Biochemist: How does an antibody grip a site that mixes exposed glutamates, hydrophobic side chains and open backbone? This one belongs to a DUF2922 domain-containing protein from a Bacillota bacterium.

Target: MAQSLQMIFQNEEGRNVNISIADARVDLEPLDVETAMNDIVSGNLFITNGGEIIKPVRGQLVSRYVQTIVEF

Starting Fv: VH: EVQLLESGGGLVQPGGSLRLSCAASGFTFSKFRPAWVRQAPGKGLEWVSRITLRGSVTHYADSVKGRFTISRDNSKNTLYLQMNSLRAEDTAVYYCAGLVIRDSDSDVPRVSNQFSHWGQGTLVTVSS VL: DIQMTQSPSSLSASVGDRVTITCRASQSITNRLAWYQQKPGKAPKLLIYKASTLQTGVPSRFSGSGSGTEFSLTISGLQPDDFATYYCQQYYGFPYTFGQGTKVEIK

Modelled complex:
């Protein structure tokens, strides 16, 4: 099952910003995600129209399931 | 033409205060990621402070924490450094430096923090 | 703090020489390293960032290499305009720090 990592941050204007990584590793641990998100903030690696990214909010693994109910 | 022009340097006694300004032109200042970098006479470069695009987060070298305050006024295209409780070791040329962010197709462009543009510097001398 | 140590502190070279300056970080900085050139009485000028990416307008005789803790700047075919002081700088973490500088002098 393919899954993406959604890393949600807040910018200087207080808006949530999503940075997603497709095909996230299935063996990701919470510390791996926390470390990556803190590195993004401390390294000032990304900007937005609402300023720089200044704090992490959450990291989420997102999967999509499709179940065919009817087929003709 | 990108220009950064520092001003406000001069001679001041220990314990005194100065406010440096860096006037910017030729680019969108709100997309400028600025810092102050100083160089004592005959010495190397020392990073002093930086401020985020909207001014909400600041960082300082330990040698200046609590004495210096970086700020920016994006409506005036100006970066500031308020220097209080000055010491002899603060004597240096102070440079305004930073990265001018280029336009991007991405909503969340990746950037780096090198100093691609520098002003000419302004001299601060702290002496009795 | 991340210490940056340059070697050598100074060197003498002739026009046409190939010179290499090294820079060592006290911990891994990935590729977040820049090289600057500074001439007396002038502001520093960015030469290289991301360890090996040449800044626009910088002659191709300048090149950079390295990652992690060991980095180098190479000038292939030294020109009269290249006699200056060179600084490495990490931008991996605050406080950003510079090497002590390497002065390149005409022999």
């Amino acid at each position: 099952m393919a899954q993406s990592l959604q890393m949600i941050f807040q910018n200087e204007e207080g808006r949530n910003v999503n940075i997603s990584i497709a095909d996230a590793r299935v063996d990701l641990e919470p510390l791996d995600v926390e470390t990556a998100m803190n590195d993004i903030v401390s390294g000032n690696l990304f900007i937005t129209n609402g300023g720089e990214i200044i704090k992490p909010v959450r990291g989420q693994l997102v999967s999509r399931y499709v179940q065919t109910i009817v087929e003709f | 033409e990108v220009q950064l022009l520092e001003s406000g340097g001069g001679l001041v006694q220990p314990g005194g205060s100065l406010r440096l300004s860096c006037a910017a032109s030729g680019f969108t200042f709100s997309k400028f990621r600025p810092a102050w970098v100083r160089q004592a006479p005959g010495k190397g470069l020392e990073w002093v402070s930086r401020i985020t695009l909207r001014g909400s987060v600041t960082h300082y070298a330990d040698s200046v924490k609590g004495r210096f305050t970086i700020s920016r006024d994006n409506s005036k295209n100006t970066l500031y450094l308020q220097m209080n409780s000055l010491r002899a070791e603060d004597t240096a040329v102070y440079y305004c430096a930073g990265l001018v962010i280029r336009d991007s197709d991405s909503d969340v462009p990746r950037v780096s923090n090198q100093f691609s543009h520098w002003g000419q510097g302004t001299l601060v001398t702290v002496s009795s | 703090d991340i210490q940056m140590t340059q070697s050598p502190s100074s060197l003498s070279a002739s026009v046409g020489d190939r010179v290499t300056i090294t820079c060592r970080a006290s911990q891994s900085i990935t590729n977040r390293l820049a090289w600057y050139q500074q001439k007396p009485g002038k502001a520093p000028k960015l030469l290289i960032y991301k360890a090996s990416t040449l800044q626009t307008g910088v002659p191709s005789r300048f090149s950079g290499s390295g990652s992690g803790t060991e980095f180098s700047l190479t000038i292939s075919g030294l020109q009269p305009d290249d006699f200056a002081t060179y600084y490495c700088q990490q931008y991996y973490g605050f406080p950003y720090t510079f090497g002590q500088g390497t002065k390149v002098e005409i022999k």

Structural biologist: It must satisfy the polar groups while covering the greasy ones. All structures and outcomes here are model predictions, with nothing measured. H: and L: mark the heavy and light chains, each numbered sequentially; target residues have no prefix.

Biochemist: What comes of combining H:R54→N, H:P109→T, H:V111→K and L:T30→I?

Structural biologist: H:R54 salt-bridges E13, H:P109 rests on I47, H:V111 lies against F46 and I47, and L:T30 has no steady contact. The variant is expected to hurt. H:K111 pairs with E52, but the E13 bridge disappears, as does packing on I47 by H:T109 and H:L53. Those losses may outweigh the gain.

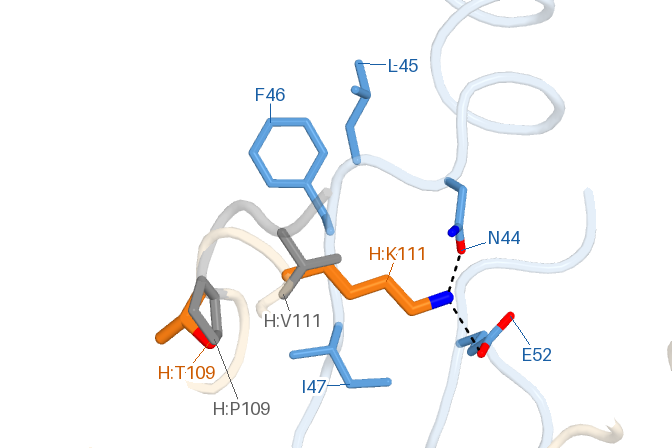
H:V111→K and H:P109→T near N44, L45, F46, I47 and E52, with old side chains gray, new ones orange and target residues blue. Throughout, dashed lines are the polar contacts of just the one model drawn; a bond that most other predictions lack is treated as absent in the text.

Biochemist: And H:R50→K alone?

Structural biologist: In CDR-H2, the arginine hydrogen-bonds to N44 and salt-bridges E52. The predicted effect is neutral. Lysine keeps neither contact, so both seem dispensable here.

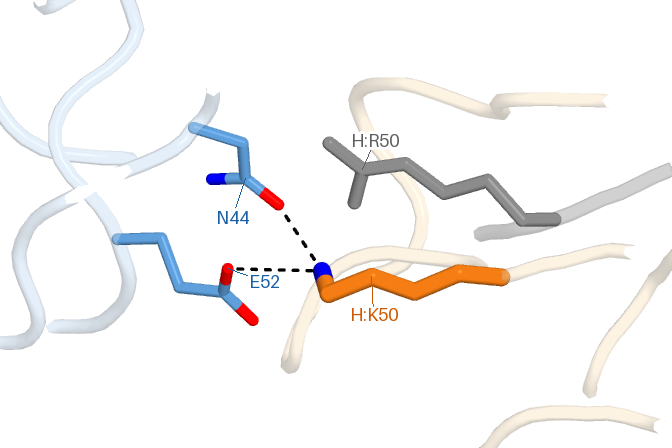
H:R50→K with N44 and E52.

Biochemist: What about H:I51→L with H:S56→A?

Structural biologist: H:I51 grazes E52, while H:S56 hydrogen-bonds to E12 through both side chain and backbone. Little change is expected. The pose shifts, yet alanine retains the backbone bond, suggesting the hydroxyl is optional.

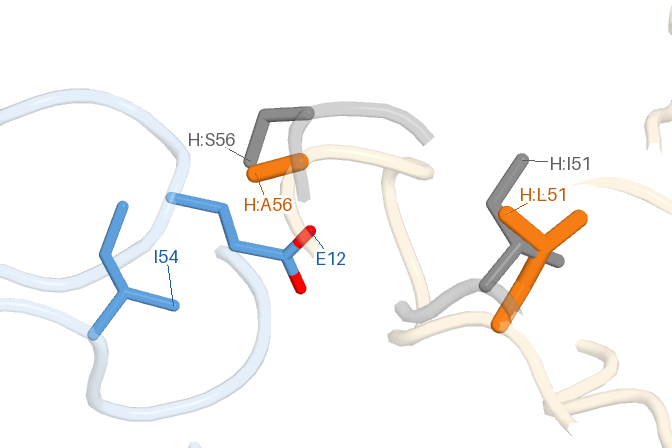
H:S56→A and H:I51→L with E12 and I54.

Biochemist: Over in CDR-H3, what does H:V108→I do?

Structural biologist: The valine nestles against V17, I19, F46 and T48. This mutation is computed to be favorable, and the variant becomes the parent, the running best that later mutations build on. Isoleucine touches the same residues except T48; its extra carbon probably fits the hydrophobic patch better.

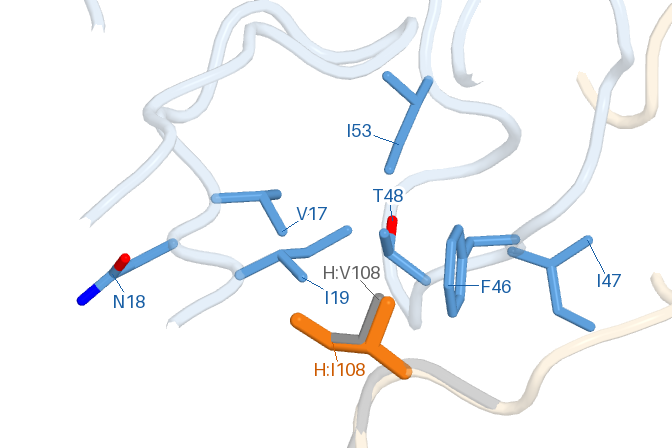
H:V108→I among V17, I19, F46 and T48.

Biochemist: How does H:L53→F fare?

Structural biologist: The leucine sits against I47, G51 and E52, its backbone bonding to E12 and E52. The predicted effect is strongly negative. No reliable binding arrangement emerges, perhaps because a rigid ring cannot fit there.

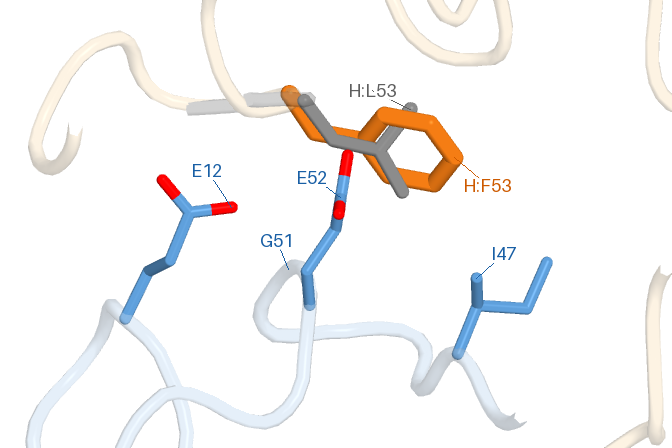
H:L53→F with E12, I47, G51 and E52.

Biochemist: Suppose we pair H:P109→S with L:F94→Y?

Structural biologist: The proline packs against I47 and shares a backbone hydrogen bond with it; L:F94 only brushes N44. The pair is expected to help and is carried forward. Serine preserves both contacts, tyrosine hydrogen-bonds to N44, and H:D107 gains bonds to N49. Either the tyrosine hydroxyl or a freer loop could be responsible.

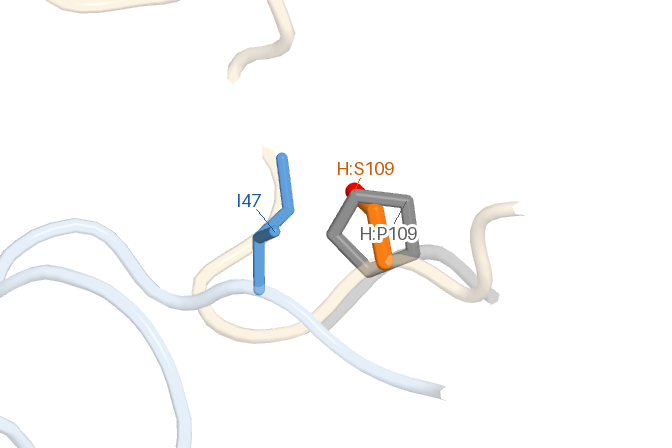
H:P109→S beside I47.

Biochemist: Then H:G55→K with H:N113→T?

Structural biologist: The glycine backbone bonds to E12, and the asparagine to the backbone of G43. Together the mutations are computed to be highly unfavorable. Both bonds vanish, leaving H:K55 barely reaching E12 and H:T113 leaning on N44. The turn may need glycine's flexibility, though neither mutation is isolated.

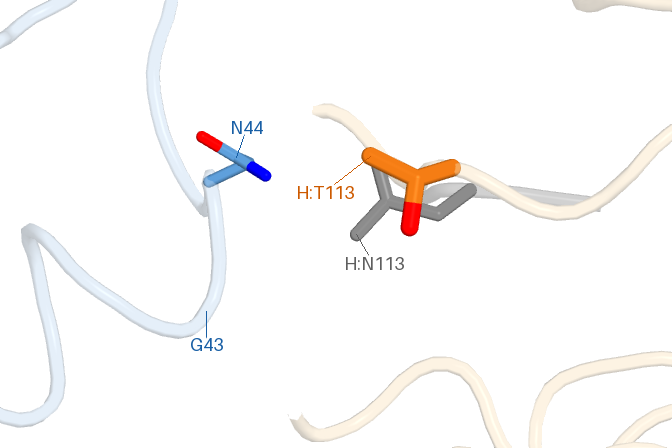
H:N113→T with G43 and N44.

Biochemist: What happens with H:I108→F?

Structural biologist: In the current parent, isoleucine packs only against F46. The swap is expected to hurt. Phenylalanine also reaches V17, I19, T48 and I53, so contacts don't explain the result; an aliphatic shape may simply suit the patch better.

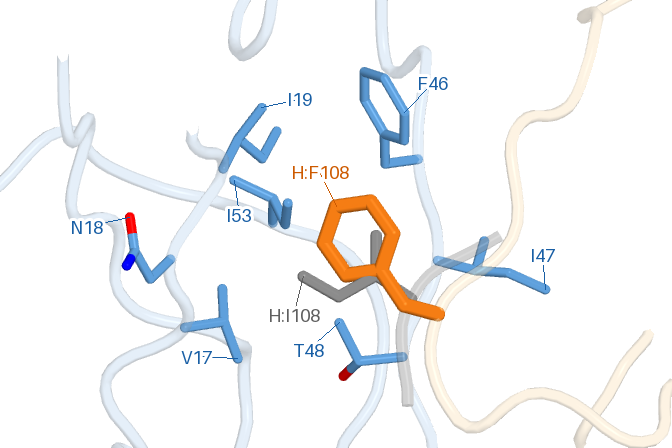
H:I108→F among V17, I19, F46, T48 and I53.

Biochemist: Consider H:R33→K, H:S106→D, H:S109→Q and H:Q114→E together.

Structural biologist: H:R33 bonds to the N44 backbone and salt-bridges E52. H:S106 skims N49, H:S109 holds I47, and H:Q114 has no lasting contact. The predicted effect is positive, making this the new parent. Lysine keeps the N44 bond but drops the bridge, glutamine still holds I47, and the acids add no contacts. Nothing there accounts for the gain.

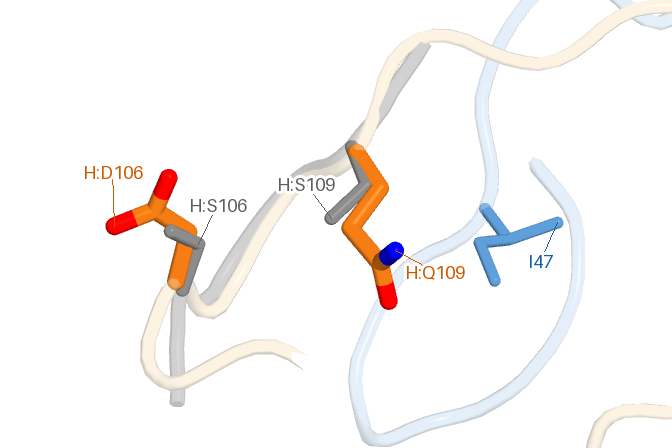
H:S109→Q and H:S106→D, with I47 shown.

Biochemist: Where does H:R50→M plus H:T52→S lead?

Structural biologist: H:R50 pairs with E52; H:T52 hydrogen-bonds to E12 and lies against E52. This variant is computed to be unfavorable. Serine keeps threonine's contacts, while methionine makes no steady ones. Since lysine lost the same bridge harmlessly, the cost may lie in the missing charge or threonine's methyl group.

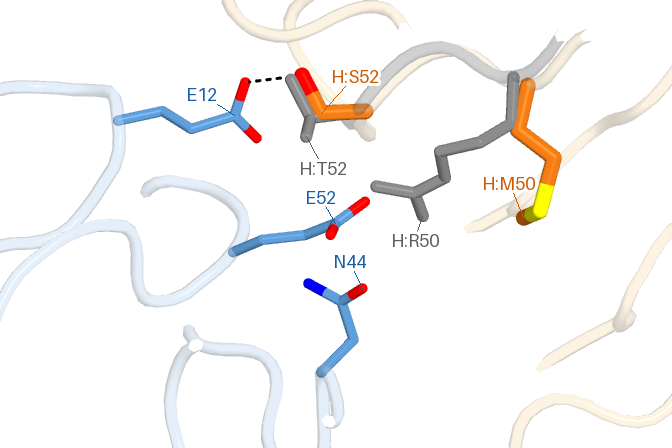
H:T52→S and H:R50→M with E12, N44 and E52.

Biochemist: And H:L53→H alongside H:Q109→V?

Structural biologist: Both old residues pack against I47, and leucine also meets G51 and E52. Expect this pair to hurt badly. Histidine loses G51, and valine keeps only its backbone bond to I47. The phenylalanine result hints that rings suit H:53 poorly, but valine may share the blame.

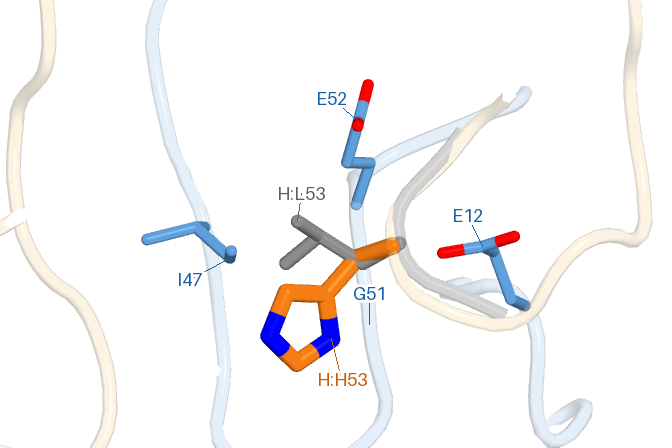
H:L53→H with E12, I47, G51 and E52.

Biochemist: What of H:R54→K?

Structural biologist: Arginine lies along E12, G50 and G51, salt-bridges E13 and bonds to the N49 backbone. The mutation is computed to be about neutral. Lysine gives up only the N49 bond, so either long, positive side chain appears adequate.

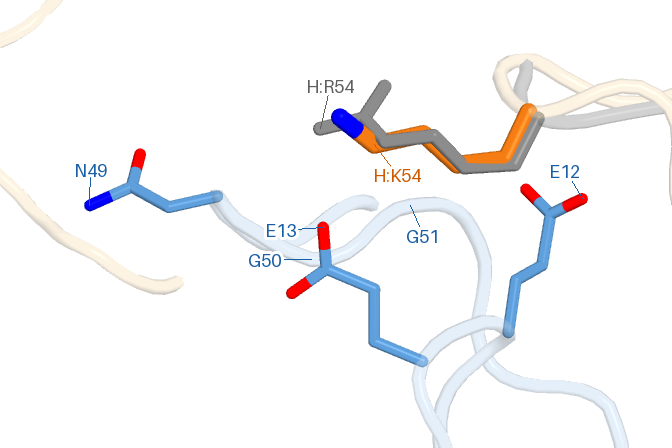
H:R54→K with E12, E13, N49, G50 and G51.

Biochemist: And H:R54→K together with L:Y96→W?

Structural biologist: H:R54 starts with those same contacts, and L:Y96 hardly reaches N44. No real change is predicted. Lysine behaves as before, and tryptophan stays peripheral, which probably explains its tolerance.

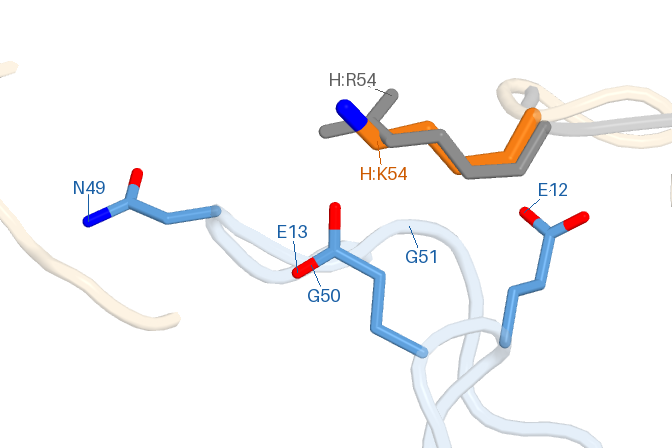
H:R54→K in the double variant, near E12, E13 and N49.

Biochemist: How about H:V111→W with L:Y96→S?

Structural biologist: Valine bonds backbone to backbone with L45 and rests on F46 and I47; the tyrosine grazes N44. The predicted effect is negative, and large. Tryptophan retains valine's contacts, serine has no steady ones, and H:K33 trades N44 for E52. Crowding at H:111 or lost aromatic support at L:96 could explain it.

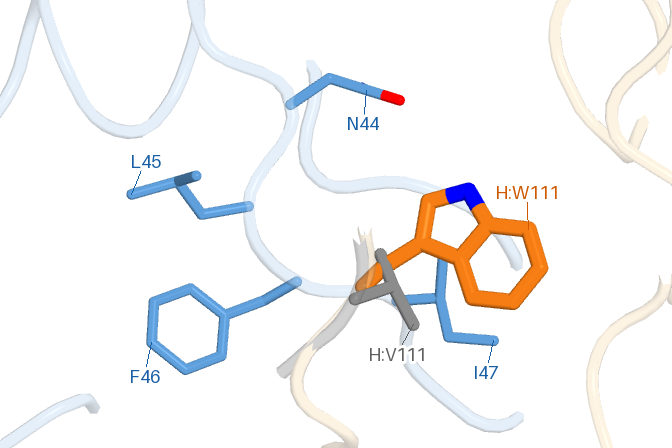
H:V111→W with N44, L45, F46 and I47.

Biochemist: What follows from H:K33→S and H:T52→K?

Structural biologist: H:K33 bonds to the N44 backbone, and H:T52 to E12. These mutations are expected to hurt. Both new residues engage E52, and H:K52 also bonds to N44, but the original bonds are gone. An added salt bridge apparently fails to compensate.

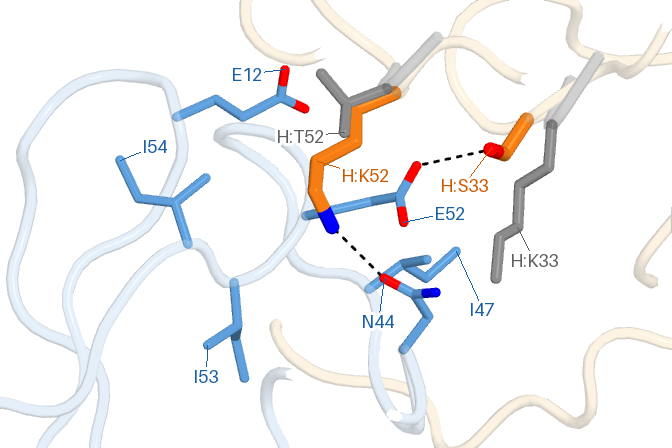
H:T52→K and H:K33→S with E12, N44, E52 and I54.

Biochemist: Which design comes out best overall?

Structural biologist: The one carrying H:R33→K, H:S106→D, H:V108→I, H:P109→Q, H:Q114→E and L:F94→Y. It is computed to be far more favorable than the start, with moderate confidence in its interface.

Final Fv: VH: EVQLLESGGGLVQPGGSLRLSCAASGFTFSKFKPAWVRQAPGKGLEWVSRITLRGSVTHYADSVKGRFTISRDNSKNTLYLQMNSLRAEDTAVYYCAGLVIRDSDDDIQRVSNEFSHWGQGTLVTVSS VL: DIQMTQSPSSLSASVGDRVTITCRASQSITNRLAWYQQKPGKAPKLLIYKASTLQTGVPSRFSGSGSGTEFSLTISGLQPDDFATYYCQQYYGYPYTFGQGTKVEIK

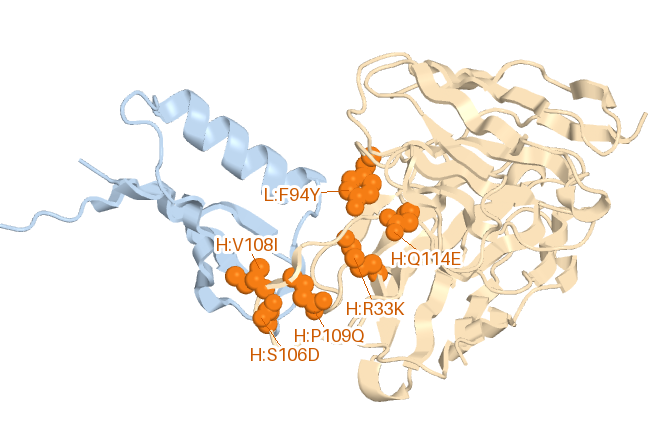
The final complex, target pale blue and binder pale orange, with side chains that differ from the start as orange spheres.

Biochemist: So what does this target want?

Structural biologist: The predictions favor two anchors. CDR-H2 surrounds E12 with hydrogen bonds, using threonine at H:52 and glycine at H:55, while leucine at H:53 covers I47 and arginine or lysine at H:54 meets E13. CDR-H3 pairs its backbone with L45, I47 and N49, with isoleucine at H:108 and valine at H:111 against F46. Polar groups at H:33, H:113 and L:94 satisfy G43 and N44.

They disfavor rings at H:53 and phenylalanine at H:108. Less certainly, since these mutations come in combinations, they argue against bulk at H:55 or H:111, β-branching at H:109, and trading established hydrogen bonds for another salt bridge to E52.